# Designing a minibinder for a DUF1064 domain-containing protein

A tryptophan sits on a strand of the target, a DUF1064 domain-containing protein, flanked by a leucine and a second tryptophan. An 80-residue minibinder meets this region with two helices, two strands and its loops.

Target sequence: MNATEAKFANYLRGLEITGEILWWRHEGIKLQLADNTTLNVDFNVMYADGLLVMIDVKGAKAIIEEDAKVKMKVAAEQFPFVFRYAFPRQKKDGGGWIIEEI

Starting binder: QRTKRELAALIPRVNMRIIEAQGIEVTPDNEAAEQGSGPNLAPGRNLTIGNRRVPTAADRREAARLRRELAELRRELRRQ

Predicted complex (target, then binder):
Amino acid sequence: MNATEAKFANYLRGLEITGEILWWRHEGIKLQLADNTTLNVDFNVMYADGLLVMIDVKGAKAIIEEDAKVKMKVAAEQFPFVFRYAFPRQKKDGGGWIIEEI
Amino acid sequence: QRTKRELAALIPRVNMRIIEAQGIEVTPDNEAAEQGSGPNLAPGRNLTIGNRRVPTAADRREAARLRRELAELRRELRRQ
Repeated sequence: MNATEAKFANYLRGLEITGEILWWRHEGIKLQLADNTTLNVDFNVMYADGLLVMIDVKGAKAIIEEDAKVKMKVAAEQFPFVFRYAFPRQKKDGGGWIIEEI
Repeated sequence: QRTKRELAALIPRVNMRIIEAQGIEVTPDNEAAEQGSGPNLAPGRNLTIGNRRVPTAADRREAARLRRELAELRRELRRQ
């Protein structure tokens, strides 16, 4: 788990305490998109409404590479999970996390 | 009547059954998740999901039934 992912895990622990999520796991699911092509989603999260969400964490929105976006979009079409990106909000803008749909 | 904890463990399992009914193989991974909060609330150990077969008509009927079950479980959860 890298430093950005560790901070997101702490954020998820807070959401679990408040009841917004029911549980979370780090890298609990690996998706095979094609022969020799896999996507290892950073987090698997169950929200309080029962939605099972796969969240990939990035250090900034600008760092999200085009091939990573393609893999997430292909996964969203093939699998019945909800897929999202998470990246830190800059401190000047209030901090915390930005969660975006694929 | 099921508890929130029981529903949180059951709902992921129903999701995996829907995936399997769609012809997508779900294979247990021998590696444990690195970190997480829900050993009894998640679908168990790490999973590899990906190999595909053509779903039969029976598979499609089962997927539809499971989707209805999933919707009912989510409604039950929201009533908690």

All structures and binding outcomes here are computed, and none has been checked by experiment. Each variant makes substitutions in the template, the best binder so far, and replaces it only by ranking higher.

## 1. L41E and R74N

Binder loop residue L41 rests on target W23, while R74 in helix 2 lies against target G50 and L51. What do glutamate and asparagine do here?

Result: The variant ranks far lower, with no reliable placement on the target. Either substitution could remove useful packing.

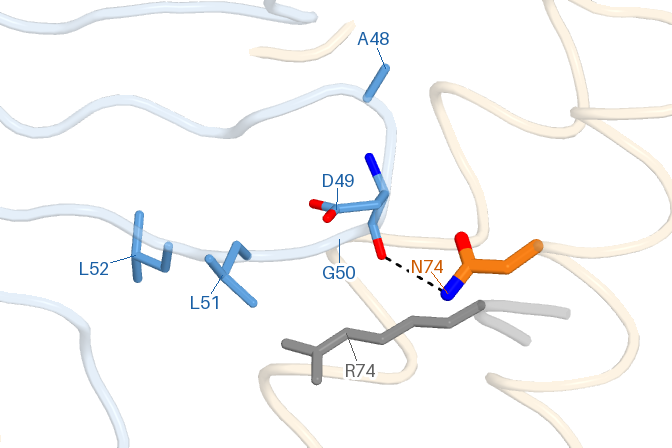
R74N near target G50 and L51, with the old side chain gray, the new one orange and target residues blue. Here and below, any dashes link polar atoms that lie close in one sampled model; the text follows the consensus of the predictions, so the two can differ.

## 2. I11P, S37T and R74L

I11 in helix 1 touches target M46, loop residue S37 hydrogen-bonds to target E16 and W24, and R74 meets target G50 and L51. What if all three change?

Result: Predicted binding is much weaker, and the pose is uncertain. Proline may disrupt the helix, though its effect is not isolated.

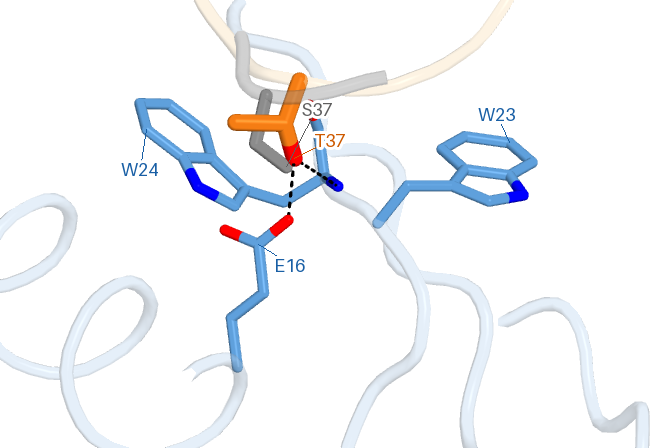
S37T near target E16, W23 and W24.

## 3. L77F

L77 in helix 2 nestles against target L22 and D49. How does an aromatic ring fare there?

Result: This substitution alone is predicted to impair binding severely. No dependable pose emerges, perhaps because phenylalanine is too bulky for the space.

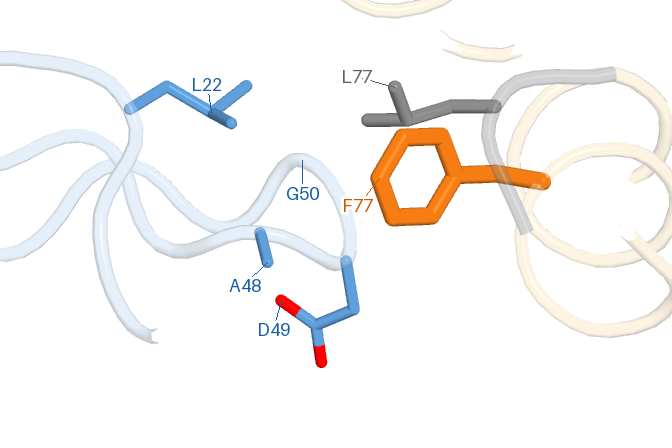
L77F near target L22, A48 and D49.

## 4. A33L and N46H

In the binder's loop, A33 grazes target R25 and N46 touches target G28. What comes of enlarging both?

Result: The modelled interaction gets weaker. L33 reaches target W23 and I29, and H46 adds target K30, but binder A8 and P12 lose contacts around target W23. The new packing may displace helix 1.

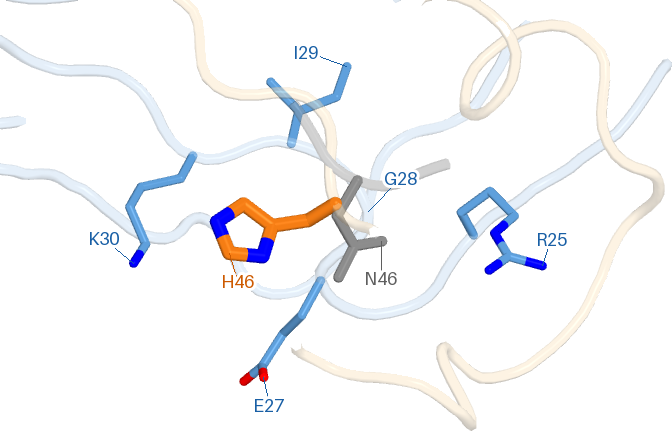
N46H near target G28 and K30.

## 5. P12M

P12 in helix 1 contacts target W23 and M46. What does a flexible methionine change?

Result: The variant is predicted to bind more tightly and becomes the template. M12 keeps target W23 and trades M46 for L52, while binder R74 gains a salt bridge to target D49. Methionine plausibly suits both the helix and this nonpolar patch.

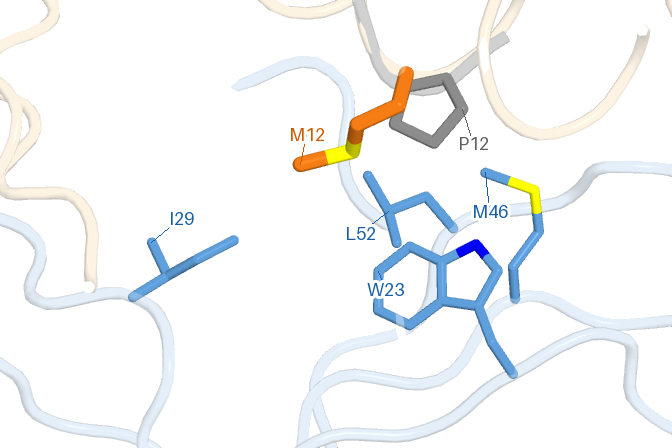
P12M near target W23, M46 and L52.

## 6. R52V

Binder loop residue R52 hydrogen-bonds to target Q78. How does valine compare?

Result: It is predicted to diminish binding. V52 makes no lasting contact, probably because it is short and its side chain cannot hydrogen-bond.

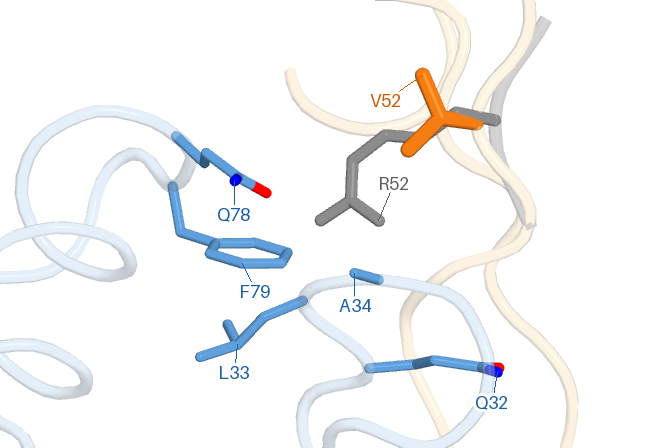
R52V near target Q32 and Q78.

## 7. Q35L and R78F

Loop residue Q35 touches target M1 and W24 and hydrogen-bonds to target R13 and H26. R78 in helix 2 meets target D49. What if both turn nonpolar?

Result: The ranking hardly moves. L35 loses the bond to target R13 but retains the packing and the backbone pairing with H26, while F78 loses steady contact. The missing contacts appear dispensable.

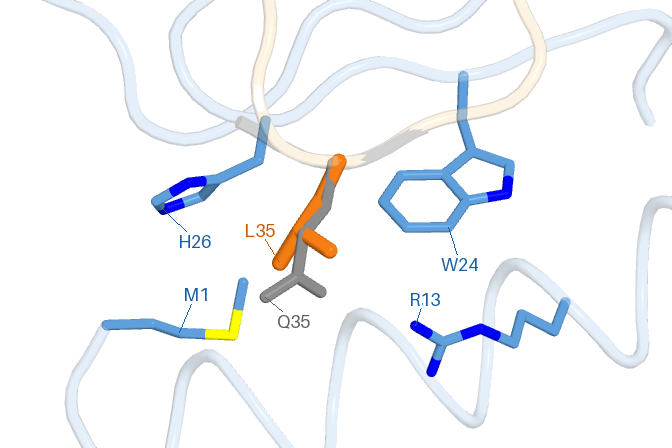
Q35L near target M1, R13, W24 and H26.

## 8. I19L and I49V

I19 in helix 1 contacts target P80 and F81. I49 in strand 2 touches target I29, L31, F79 and F81, and pairs with the backbone of target K30 and Q32. What follows from two conservative substitutions?

Result: Predicted binding is about the same. L19 keeps both partners, but V49 retains only target F79. The contacts do not explain why this costs so little.

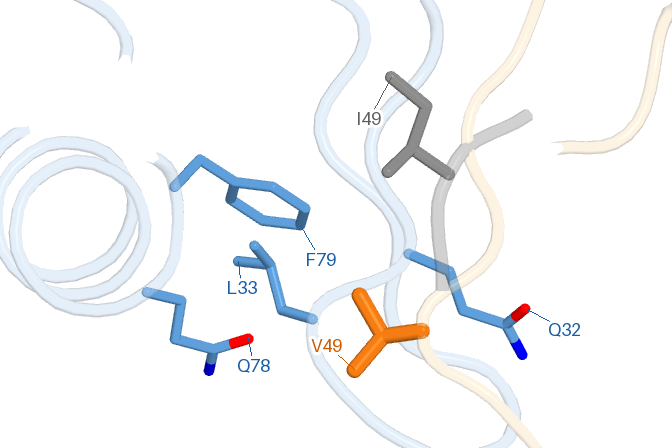
I49V near target Q32 and F79, with the old binder laid onto the new pose.

## 9. R74K and L77F

Binder R74 bonds to target D49 and lies against target G50 and L51, while L77 touches target L22 and D49. How do lysine and phenylalanine fare together?

Result: The variant ranks far lower and cannot be placed reliably. L77F did this alone earlier, so it is the likely cause, leaving lysine's effect unknown.

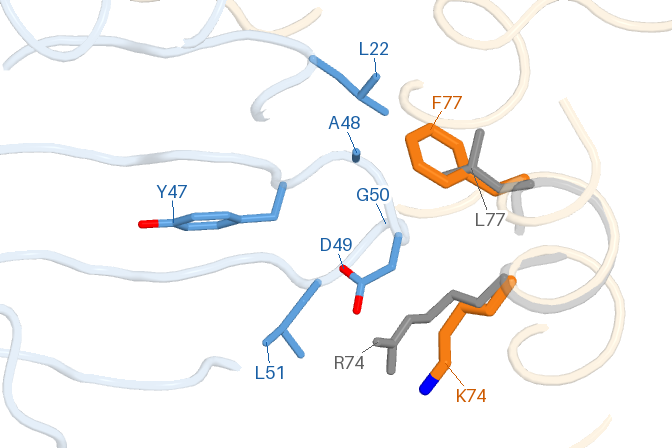
L77F and R74K near target L22, D49 and G50, with the variant laid onto the earlier design's pose.

## 10. T48Y and L77N

T48 in strand 2 brushes target K30, and L77 sits against target L22 and D49. What happens with tyrosine and asparagine?

Result: The variant is predicted to bind more weakly. Y48 lies along target K30 and Q32, while N77 exchanges its packing for a hydrogen bond to the backbone of target A48. Losing leucine's nonpolar fit may outweigh these gains.

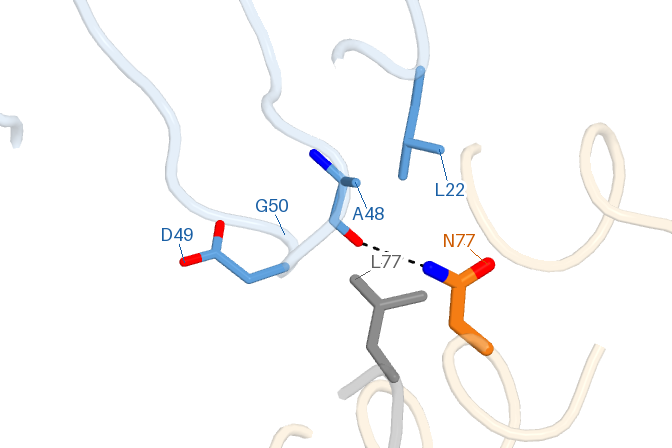
L77N near target L22 and A48.

## 11. N15L and G38A

N15 in helix 1 touches target L52, and loop residue G38 skims target W24 and R25. What does more hydrocarbon do?

Result: The modelled interaction gets stronger, and both substitutions carry forward. L15 still meets target L52, while A38 contacts target W23 and R25 and pairs with the backbone of target W24. A better nonpolar match or a stiffer loop could be responsible.

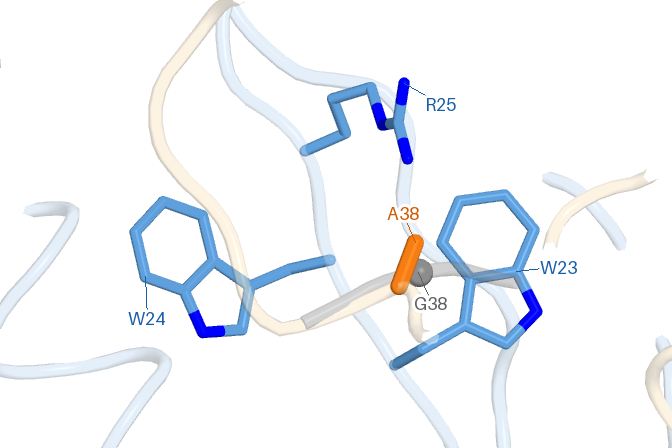
G38A near target W23, W24 and R25.

## 12. S37T

Binder S37 hydrogen-bonds to target E16 and W24. What does threonine's extra methyl group do on its own?

Result: The variant ranks about level with the template, although T37 holds no steady contact. Serine's bonds seem unnecessary here, which points toward I11P or R74L in variant 2.

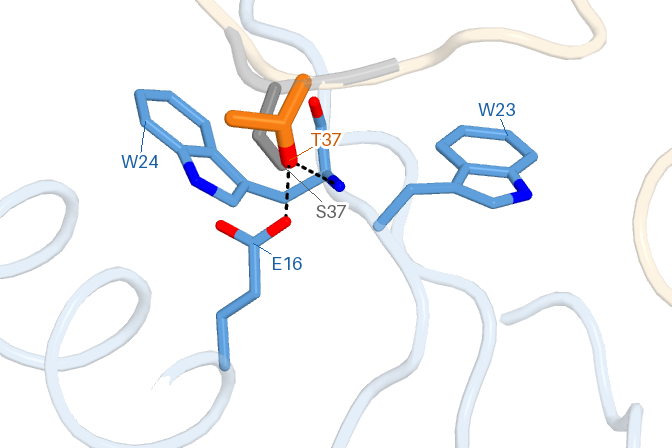
S37T beside target E16 and W24.

## 13. L15F, Q35W and R74L

Binder L15 touches target L52, Q35 now only pairs with the backbone of target H26, and R74 contacts and hydrogen-bonds to target G50. How do two aromatics and a leucine compare?

Result: Together they are predicted to impair binding. F15 keeps its partner and W35 adds target M1, but L74 loses the hydrogen bond, and binder L41 leaves target W23 and R25. Either loss might contribute.

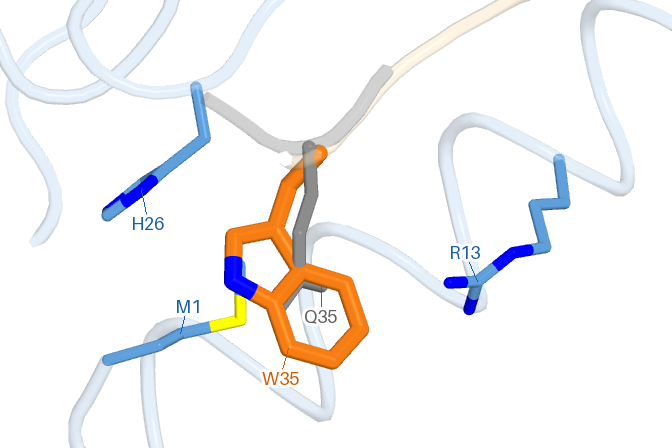
Q35W near target M1, R13 and H26.

## 14. I19V and Q35E

Binder I19 rests on target P80 and F81, and Q35 pairs with target H26. What if the first shrinks and the second takes a negative charge?

Result: The pair is predicted to boost binding and enters the template. V19 adds target F79, and E35 packs against target M1 and W24, though binder A38 loses its contacts. Attraction to nearby target R13 may help, but neither substitution is tested alone.

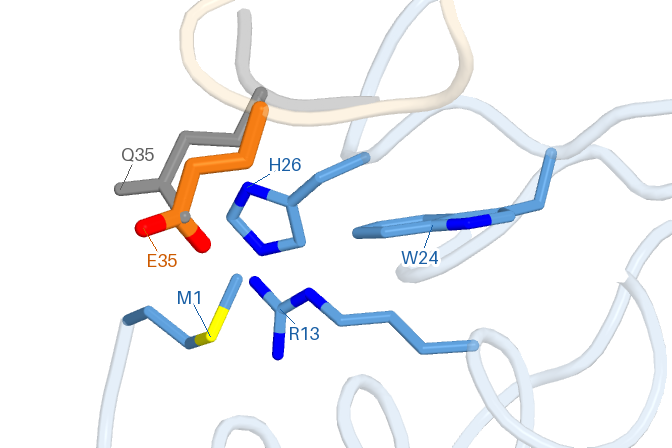
Q35E near target M1, R13 and W24.

## 15. M12P, I24Q and E35Q

Binder M12 touches target W23 and L52, I24 in strand 1 touches target F79, and E35 meets target M1, W24 and H26. What do two reversions and a new glutamine bring?

Result: Predicted binding is essentially unchanged. P12 trades target L52 for M46, Q24 and Q35 keep their positions' partners, and binder A8 regains target L22 and W23. Gains and losses may cancel.

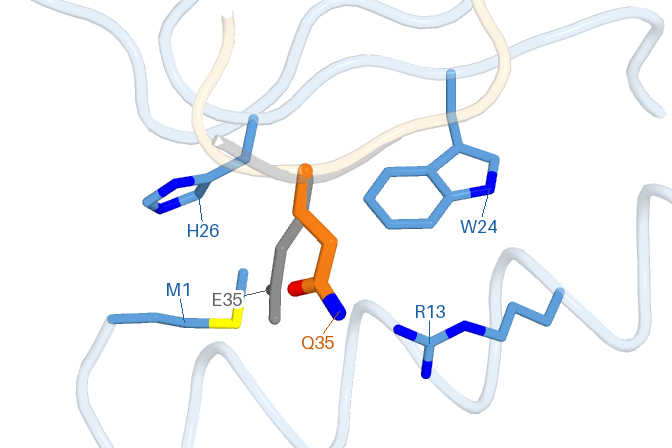
E35Q near target R13, W24 and H26.

## 16. I24G, E25R and G44D

Binder I24 contacts target F79, its strand neighbour E25 has no steady partner, and loop residue G44 grazes target R25. What follows from removing a side chain and altering two charges?

Result: The variant ranks higher and becomes the template. Binder G24 and R25 make no stable target contact, and D44 only brushes target R25, so their contacts do not explain the gain.

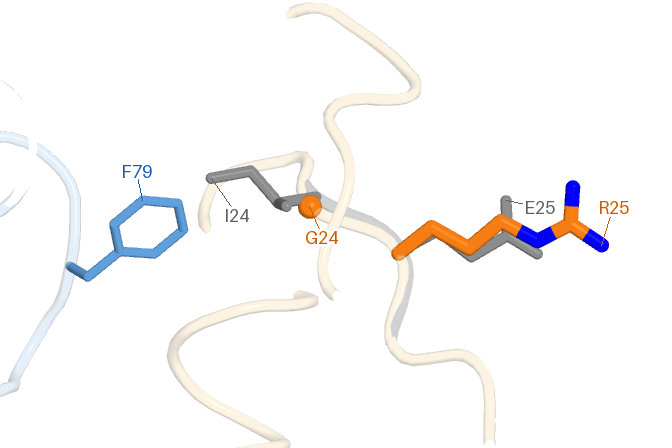
I24G and E25R near target F79.

## What this target wants

Variant 16 is the best overall and ranks far above the start. It carries P12M, N15L, I19V, I24G, E25R, Q35E, G38A and G44D.

Final binder: QRTKRELAALIMRVLMRIVEAQGGRVTPDNEAAEEGSAPNLAPDRNLTIGNRRVPTAADRREAARLRRELAELRRELRRQ

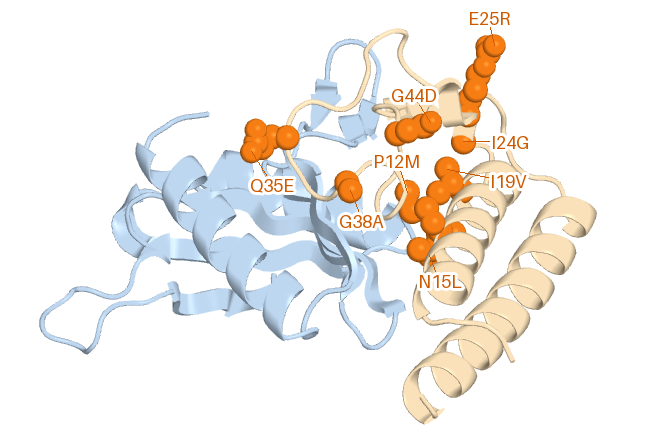
The final complex, with the target pale blue, the binder pale orange and side chains that differ from the start as orange spheres.

The predictions favor a nonpolar face on helix 1, where I11, M12, L15, M16, I18 and V19 cover target W23, M46, L52, P80 and F81. Of the retained substitutions, only P12M shows a benefit in isolation.

They also favor backbone pairing: binder positions 35 and 37 with target H26 and W24, and 47 and 49 with target G28, K30 and Q32. Binder E35 ends up in a salt bridge with target R13, though glutamine and leucine appear tolerated there, as do threonine at 37 and valine at 49.

Elsewhere in the binder, the predictions favor arginine at 52, leucine at 77 and, less certainly, arginine at 74. They argue against valine at 52, possibly against proline at 11, and most clearly against phenylalanine at 77.